Designing a small binder for a RelE/ParE family toxin

This site poses a problem of mixed chemistry: nonpolar side chains that favor burial lie among charged groups that need water or a polar partner. A binder must cover the first without stranding the second. The target is a RelE/ParE family toxin from an Actinomadura type II toxin-antitoxin system, and the binder is an 83-residue miniprotein.

Target: MGGGGPTGGDVPRGGHALPARGNRVKIEWSPAAKRSAARFMRDQDGMCRLVAAIDRLADDPRPPDAFIRGEYHRLRIGPYRVMYLIQDQLITIDHVDRIADQGE

Starting binder: ENKILTYKMSKKEFPKTFKRLLELADKKDDKPANELISRITLGDGLKEDKDGNIIIEIEISDEEIVKKGVEKFNKIYEEVKKE

Modelled complex:
Amino acid sequence: MGGGGPTGGDVPRGGHALPARGNRVKIEWSPAAKRSAARFMRDQDGMCRLVAAIDRLADDPRPPDAFIRGEYHRLRIGPYRVMYLIQDQLITIDHVDRIADQGE
Amino acid sequence: ENKILTYKMSKKEFPKTFKRLLELADKKDDKPANELISRITLGDGLKEDKDGNIIIEIEISDEEIVKKGVEKFNKIYEEVKKE
Repeated sequence: MGGGGPTGGDVPRGGHALPARGNRVKIEWSPAAKRSAARFMRDQDGMCRLVAAIDRLADDPRPPDAFIRGEYHRLRIGPYRVMYLIQDQLITIDHVDRIADQGE
Repeated sequence: ENKILTYKMSKKEFPKTFKRLLELADKKDDKPANELISRITLGDGLKEDKDGNIIIEIEISDEEIVKKGVEKFNKIYEEVKKE
């Protein structure tokens, strides 16, 4: 068993009448994403919205408001930008940025 | 067999709890904490109940890494509530 391998993303379904949560794409956070998001947790309401938006990606990996450049997807949540990658049944959150409000 | 653990916590408590889980997974390279981060969902999005709490759900399994992750989450959550 390798760390960060597909062990958690390869769970077979126990049948076709399972709860809807069995169809979700797995979310994984890169080290950079963990560090960047942790810096922003003082914005409690913004971070709740951010995590909720990332959670929705598990049900809809390619929402219409996501910007696509090459292999990266970018989702805007208020002042935050989430960069992520999609590989079959895995979404990797690459990093989270906050756009400065220009000191205004 | 998968189960769902449900937590109620305020919008102040959740970011603090999640931040500590992120820091544990990153700074300490804690694999159980990292595994749990991928399993946390916001049940009804950000719908607050009458007391201002949101619903956090965690999908768990019998895997040891998941059990250990839940233990770390619970410890952090309890610490945050004491603040």

All structures and outcomes here are computed, not measured. Each mutant is built from the best design so far and compared with it, and every swap is in the binder.

1. Ala25Gly in helix 1, with Ile60Val in strand 3, improves predicted binding. Ala25 rests against target Lys34, which glycine only grazes, and neither residue at position 60 keeps contact with the target. The contacts do not explain the gain, but both swaps carry forward.

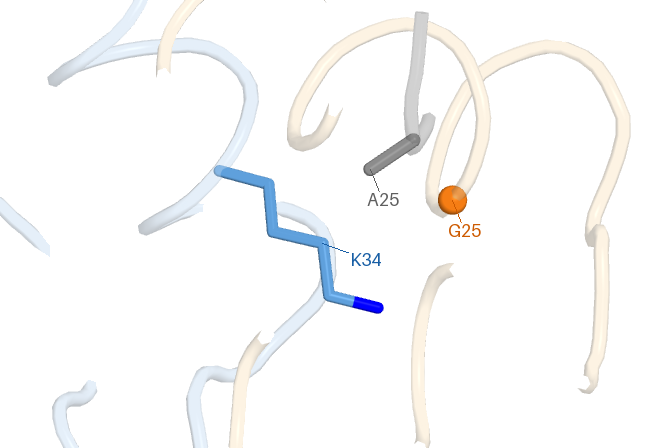
Ala25Gly beside target Lys34, with the old side chain gray, the new one orange and target residues blue, as in all close-ups. Only one of the repeated predictions is pictured each time, with dashes for its possible hydrogen bonds; some don't hold up in repeat predictions, and the text doesn't count them.

2. Thr41Ser, in helix 2, leaves predicted binding unchanged. Threonine brushes target Arg24 and Asp55, while serine forms a hydrogen bond to Asp55. That bond may only repay the cost of displacing water. Thr41 stays.

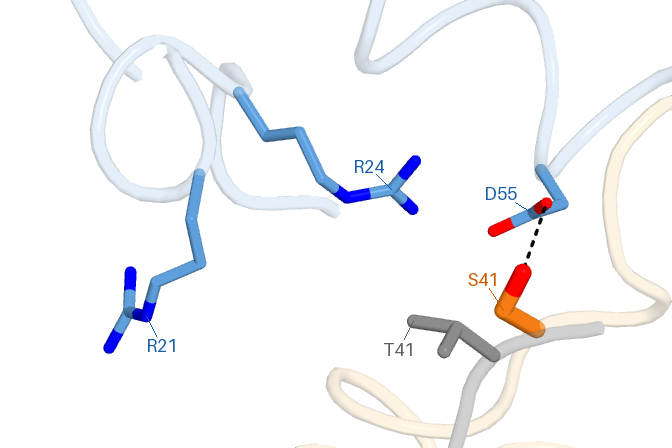
Thr41Ser with target Arg21, Arg24 and Asp55.

3. With Lys19Met in helix 1, computed binding holds steady. Lysine lies against target Ala38 and Met41, methionine against Ala37 and Met41. Lysine's hydrocarbon stem probably already supplies what methionine offers, and Lys19 is retained.

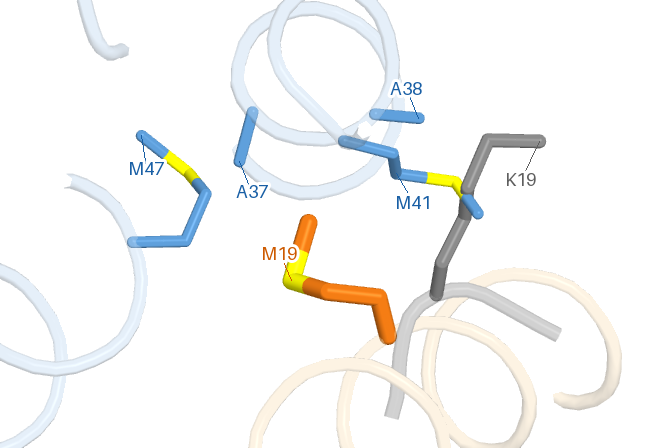
Lys19Met with target Ala37, Ala38, Met41 and Met47.

4. Ser38Gln, in helix 2, reduces predicted binding. Both side chains only skim the target strand at Lys26, Ile27 and Glu28, so the contacts give no clear cause. There may be little room for a longer residue.

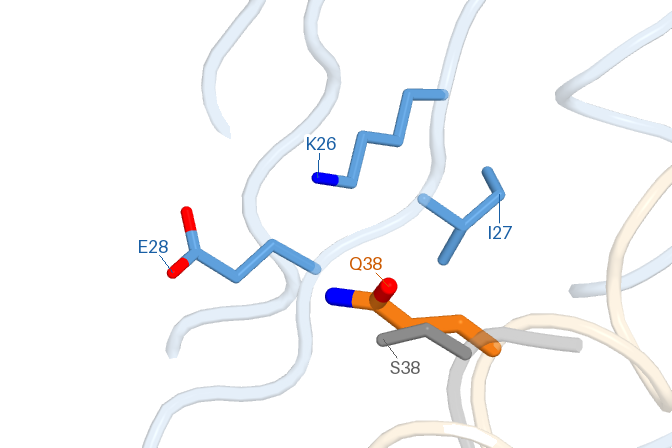
Ser38Gln beside target Lys26, Ile27 and Glu28.

5. Asp26Gly in helix 1, Lys47Arg in strand 2 and Glu59Asp in strand 3 together send computed binding sharply down. The mutant cannot be placed reliably on the target. Asp26 normally packs against target Lys34 and Arg35 and forms a salt bridge with the latter, Glu59 pairs with target Arg21, and Lys47 has no lasting contact. Removing one bridging acid and shortening another could both matter.

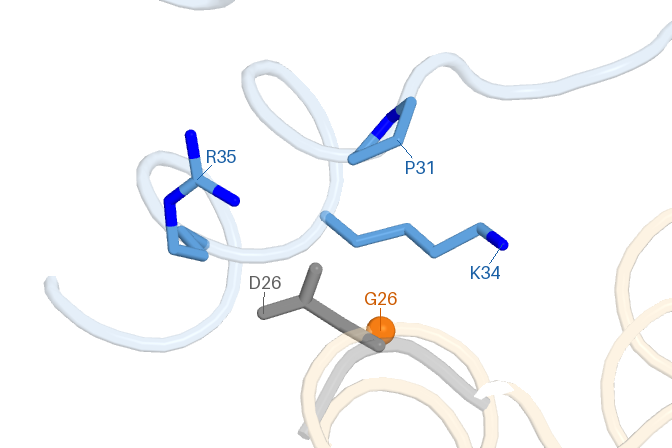
Asp26Gly with target Pro31, Lys34 and Arg35.

6. Combining Ile4Glu in strand 1 with Leu22Ile and Glu23Ile in helix 1 greatly reduces predicted binding. The arrangement of the complex becomes uncertain. In the best design so far, Leu22 sits against target Trp29 and Lys34, Glu23 grazes target Ala38, and Ile4 makes no regular contact. Isoleucine branches nearer the backbone than leucine and may fit poorly, but the charge at position 4 could also disturb the binder's fold.

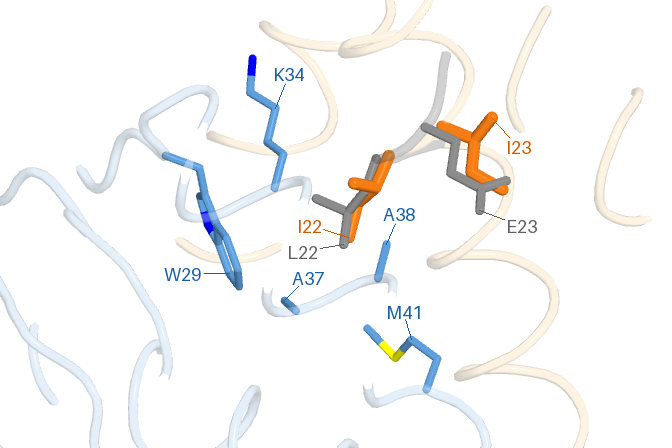
Leu22Ile and Glu23Ile, overlaid on the earlier pose, with target Trp29, Lys34, Ala37, Ala38 and Met41.

7. Computed binding goes far down with Phe18Gly in helix 1, and no dependable binding position emerges. The phenylalanine ring spans target Trp29, Met41 and Val51. Glycine would leave this nonpolar patch uncovered and may also loosen the helix.

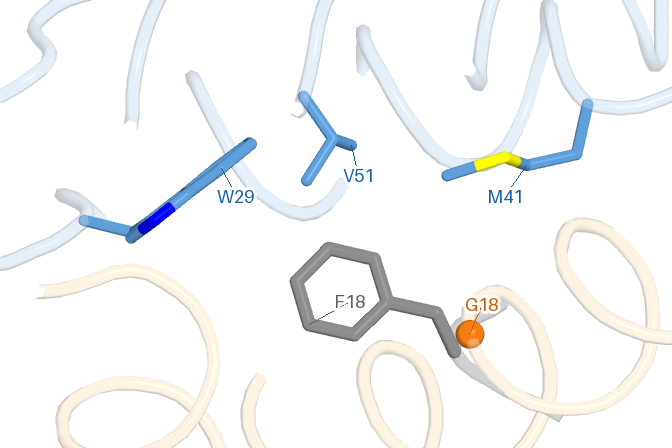
Phe18Gly, overlaid on the earlier pose, with target Trp29, Met41 and Val51.

8. Ser38Arg, in helix 2, strongly reduces predicted binding. Serine lightly touches target Lys26, Ile27 and Glu28, whereas the arginine mutant has no trustworthy placement. Together with the glutamine result, this suggests crowding: a residue that makes little contact can still matter by being small.

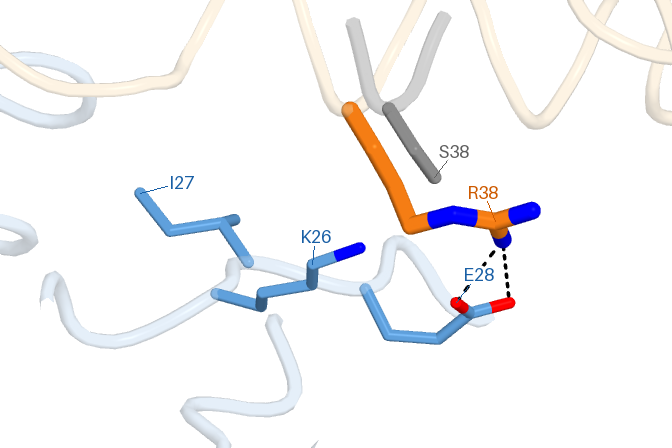
Ser38Arg beside target Lys26, Ile27 and Glu28.

9. Phe18Leu, in helix 1, brings a steep fall in computed binding. As with glycine, the model cannot settle on a complex. Leucine is nonpolar and suits a helix, so the patch of target Trp29, Met41 and Val51 probably needs the size and flat shape of the ring.

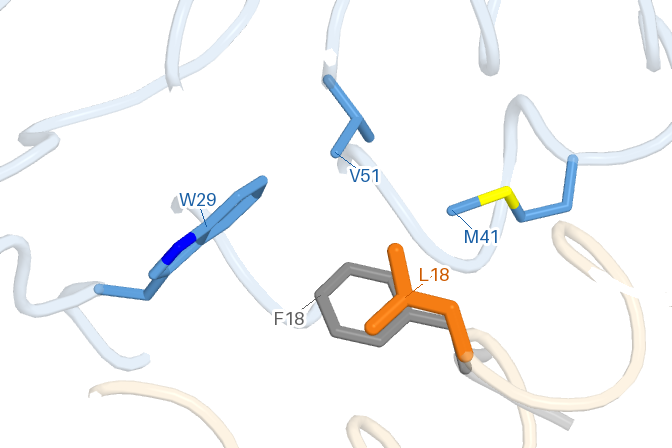
Phe18Leu with target Trp29, Met41 and Val51.

10. Leu42Ser at the end of helix 2, with Gly43Ser and Leu46Met in the following loop, greatly improves predicted binding. Leu42 gives up packing on target Val51 and Ala52, and Ser42 instead hydrogen-bonds to the backbone of target Ile27. Met46 covers Val51, Ala52 and Asp55, where Leu46 covered Cys48, Arg49 and Ala52. The backbones of all three new residues bond to Asp55, as does the side chain at position 43, previously out of contact. Elsewhere, binder Leu22 reaches target Ala38 and the Gly25 backbone bonds to target Lys34, though binder Asp44 now sits near the like charge of Asp55. Surrounding that carboxylate with hydrogen bonds plausibly drives the gain, but no swap can be credited alone. All three carry forward.

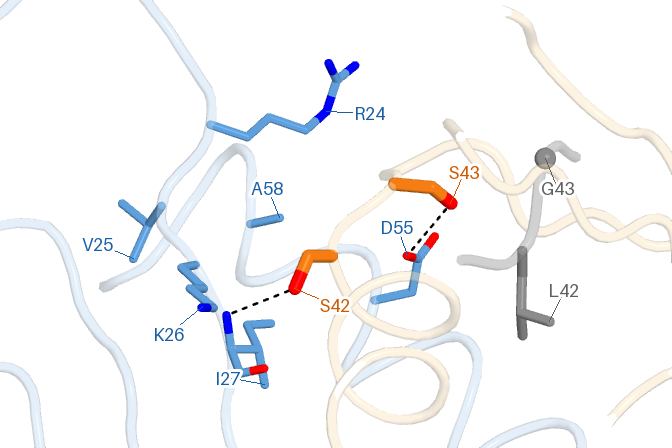
Leu42Ser and Gly43Ser, with the old binder overlaid on the new pose, near target Arg24, Val25, Lys26, Ile27, Asp55 and Ala58.

11. Pro15Leu in helix 1, Ser42Phe in helix 2 and Asp44Lys in the loop leave predicted binding essentially unchanged. Leu15 adds target Met47 to proline's contacts with Met41, Gln44 and Cys48, and binder Met46 gains Cys48. Lys44 removes an acid from beside target Asp55 and Asp59 but makes no steady contact itself. Positions 42 to 44 lose their backbone bonds to Asp55, position 42 loses its bond to target Ile27, and binder Leu22 leaves target Ala37 and Ala38. Gains and losses may cancel, and none of the swaps is kept.

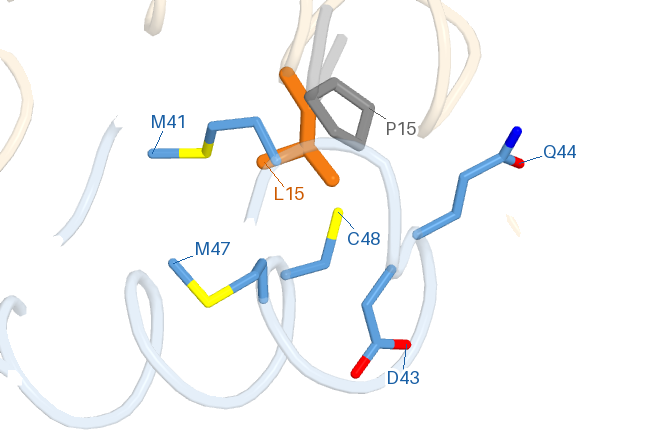
Pro15Leu with target Met41, Asp43, Gln44, Met47 and Cys48.

12. With Asp44Gly alone in the loop, computed binding goes up. Glycine keeps the backbone hydrogen bond to target Asp55 while removing a negative charge close to Asp55 and Asp59. Relief of repulsion is the likely reason. The lysine mutant also removed the acid, but lost this bond and carried other swaps. Gly44 joins the best design so far.

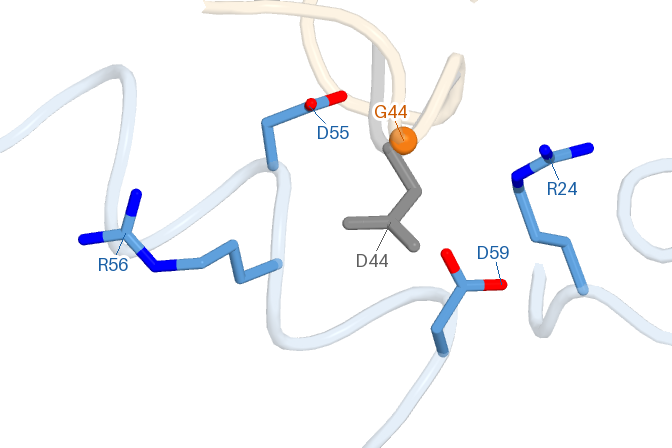
Asp44Gly with target Arg24, Asp55, Arg56 and Asp59.

13. Predicted binding is much reduced by Phe14Ala in helix 1. Phenylalanine packs against target Val51, while alanine has no stable contact. Binder Lys11, Lys12 and Phe18 also lose their packing on target Cys48, Gln44 and Met41, respectively. The ring seems to help seat this whole stretch of helix.

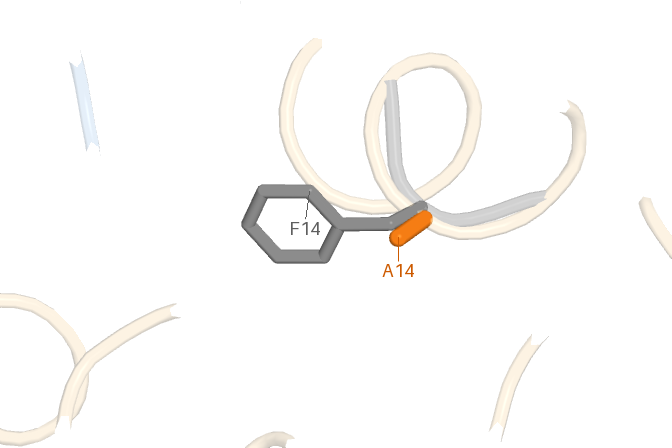
Phe14Ala, with the old binder overlaid on the new pose and no target residue near enough to draw.

14. Ile40Arg and Ser42Val in helix 2, with Ser43Gln in the loop, drive computed binding far down. Valine touches target Asp55 but has no hydroxyl to bond to the target's Ile27 backbone. Gln43 loses serine's bonds to target Arg24 and Asp55, and Arg40 loses isoleucine's faint touch on Asp55. Binder Ser38 and Thr41 also lose hydrogen bonds to target Ile27 and Trp29, and Leu22 leaves target Ala37. The polar network appears to unravel, though the swap responsible is unknown.

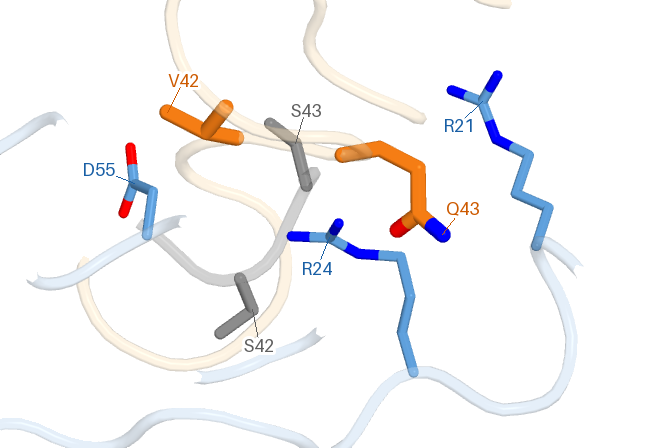
Ser42Val and Ser43Gln, with the old binder overlaid on the new pose, near target Arg21, Arg24 and Asp55.

15. Lys11Val, Phe14Gln and Lys19Gln, all in helix 1, reduce predicted binding severely. No convincing complex results. Valine cannot reproduce Lys11's salt bridge to target Asp45 and may miss its contact with Cys48. The glutamines replace side chains that pack on target Val51 (Phe14) and on Ala38 and Met41 (Lys19). Given the alanine result, losing Phe14 could be enough.

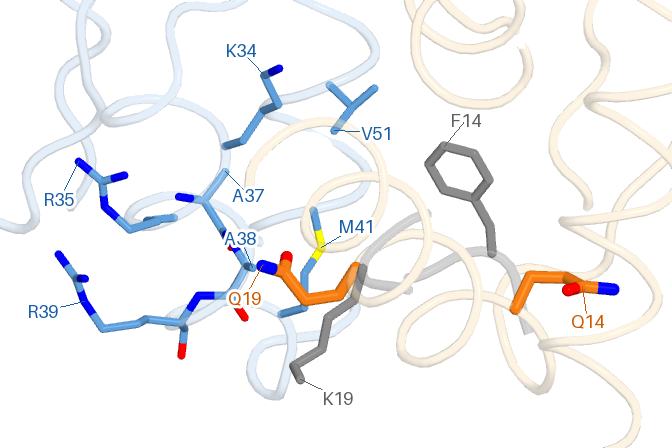
Lys19Gln and Phe14Gln, overlaid on the earlier pose, with target Lys34, Arg35, Ala37, Ala38, Arg39, Met41 and Val51.

16. Pro15Val, in helix 1, improves predicted binding. Valine keeps proline's packing on target Met41 and Gln44 but drops Cys48, so the contacts do not account for the gain. Restoring the backbone NH that proline lacks may help the helix, an effect that other swaps could have masked in the Leu15 mutant. Val15 carries forward.

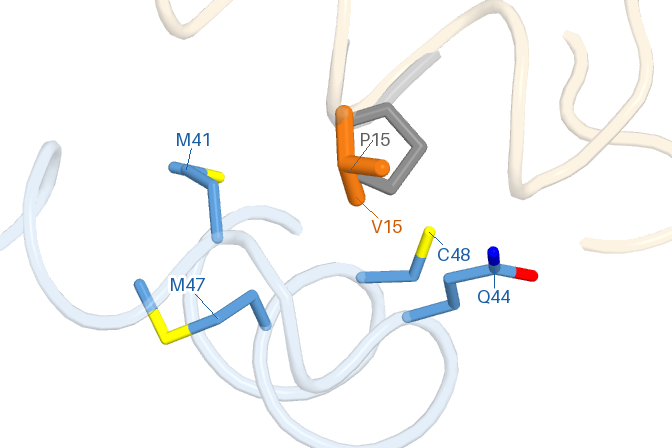
Pro15Val with target Met41, Gln44, Met47 and Cys48.

17. Computed binding goes down steeply when Phe14Leu in helix 1 is paired with Ser38Met in helix 2. Leucine loses target Val51 and only brushes Cys48. Methionine trades serine's hydrogen bond to the target's Ile27 backbone for packing on Lys26, and binder Ser42 loses its backbone bond to target Asp55. Either swap could be responsible, since earlier mutants show both positions to be sensitive.

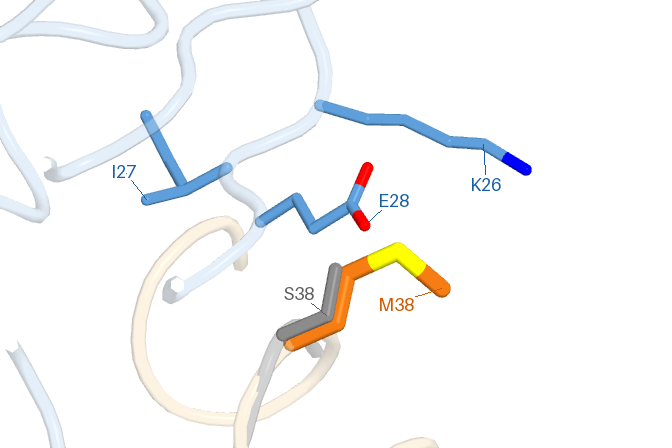
Ser38Met beside target Lys26, Ile27 and Glu28.

The best design overall is mutant 16, which carries Pro15Val, Ala25Gly, Leu42Ser, Gly43Ser, Asp44Gly, Leu46Met and Ile60Val. Its predicted binding is far better than the starting binder's, and its interface is modelled with confidence.

Final binder: ENKILTYKMSKKEFVKTFKRLLELGDKKDDKPANELISRITSSGGMKEDKDGNIIIEIEVSDEEIVKKGVEKFNKIYEEVKKE

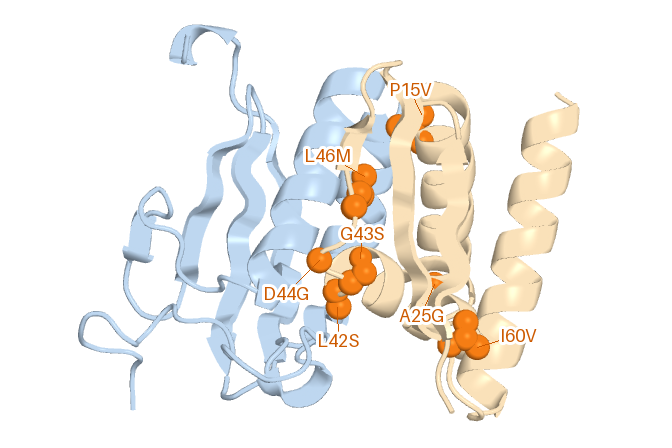
The final complex, with the target pale blue, the binder pale orange and side chains that differ from the start as orange spheres.

Against this target, the predictions favor aromatic rings at binder positions 14 and 18, covering target Val51 and the Trp29, Met41 and Val51 patch. Binder Val15, Leu22 and Met46 extend the nonpolar packing. At the edges, binder Lys11 and Asp26 pair with target Asp45 and Arg35, although neither was tested alone.

The predictions also favor small residues along helix 2 and its loop: serines at 38 and 42 bonding to the target's Ile27 backbone, and Ser43, Gly44 and Gly45 offering hydrogen bonds to target Asp55. They disfavor smaller side chains at 14 or 18, long ones at 38, and an acid at 44 beside the target's own acids.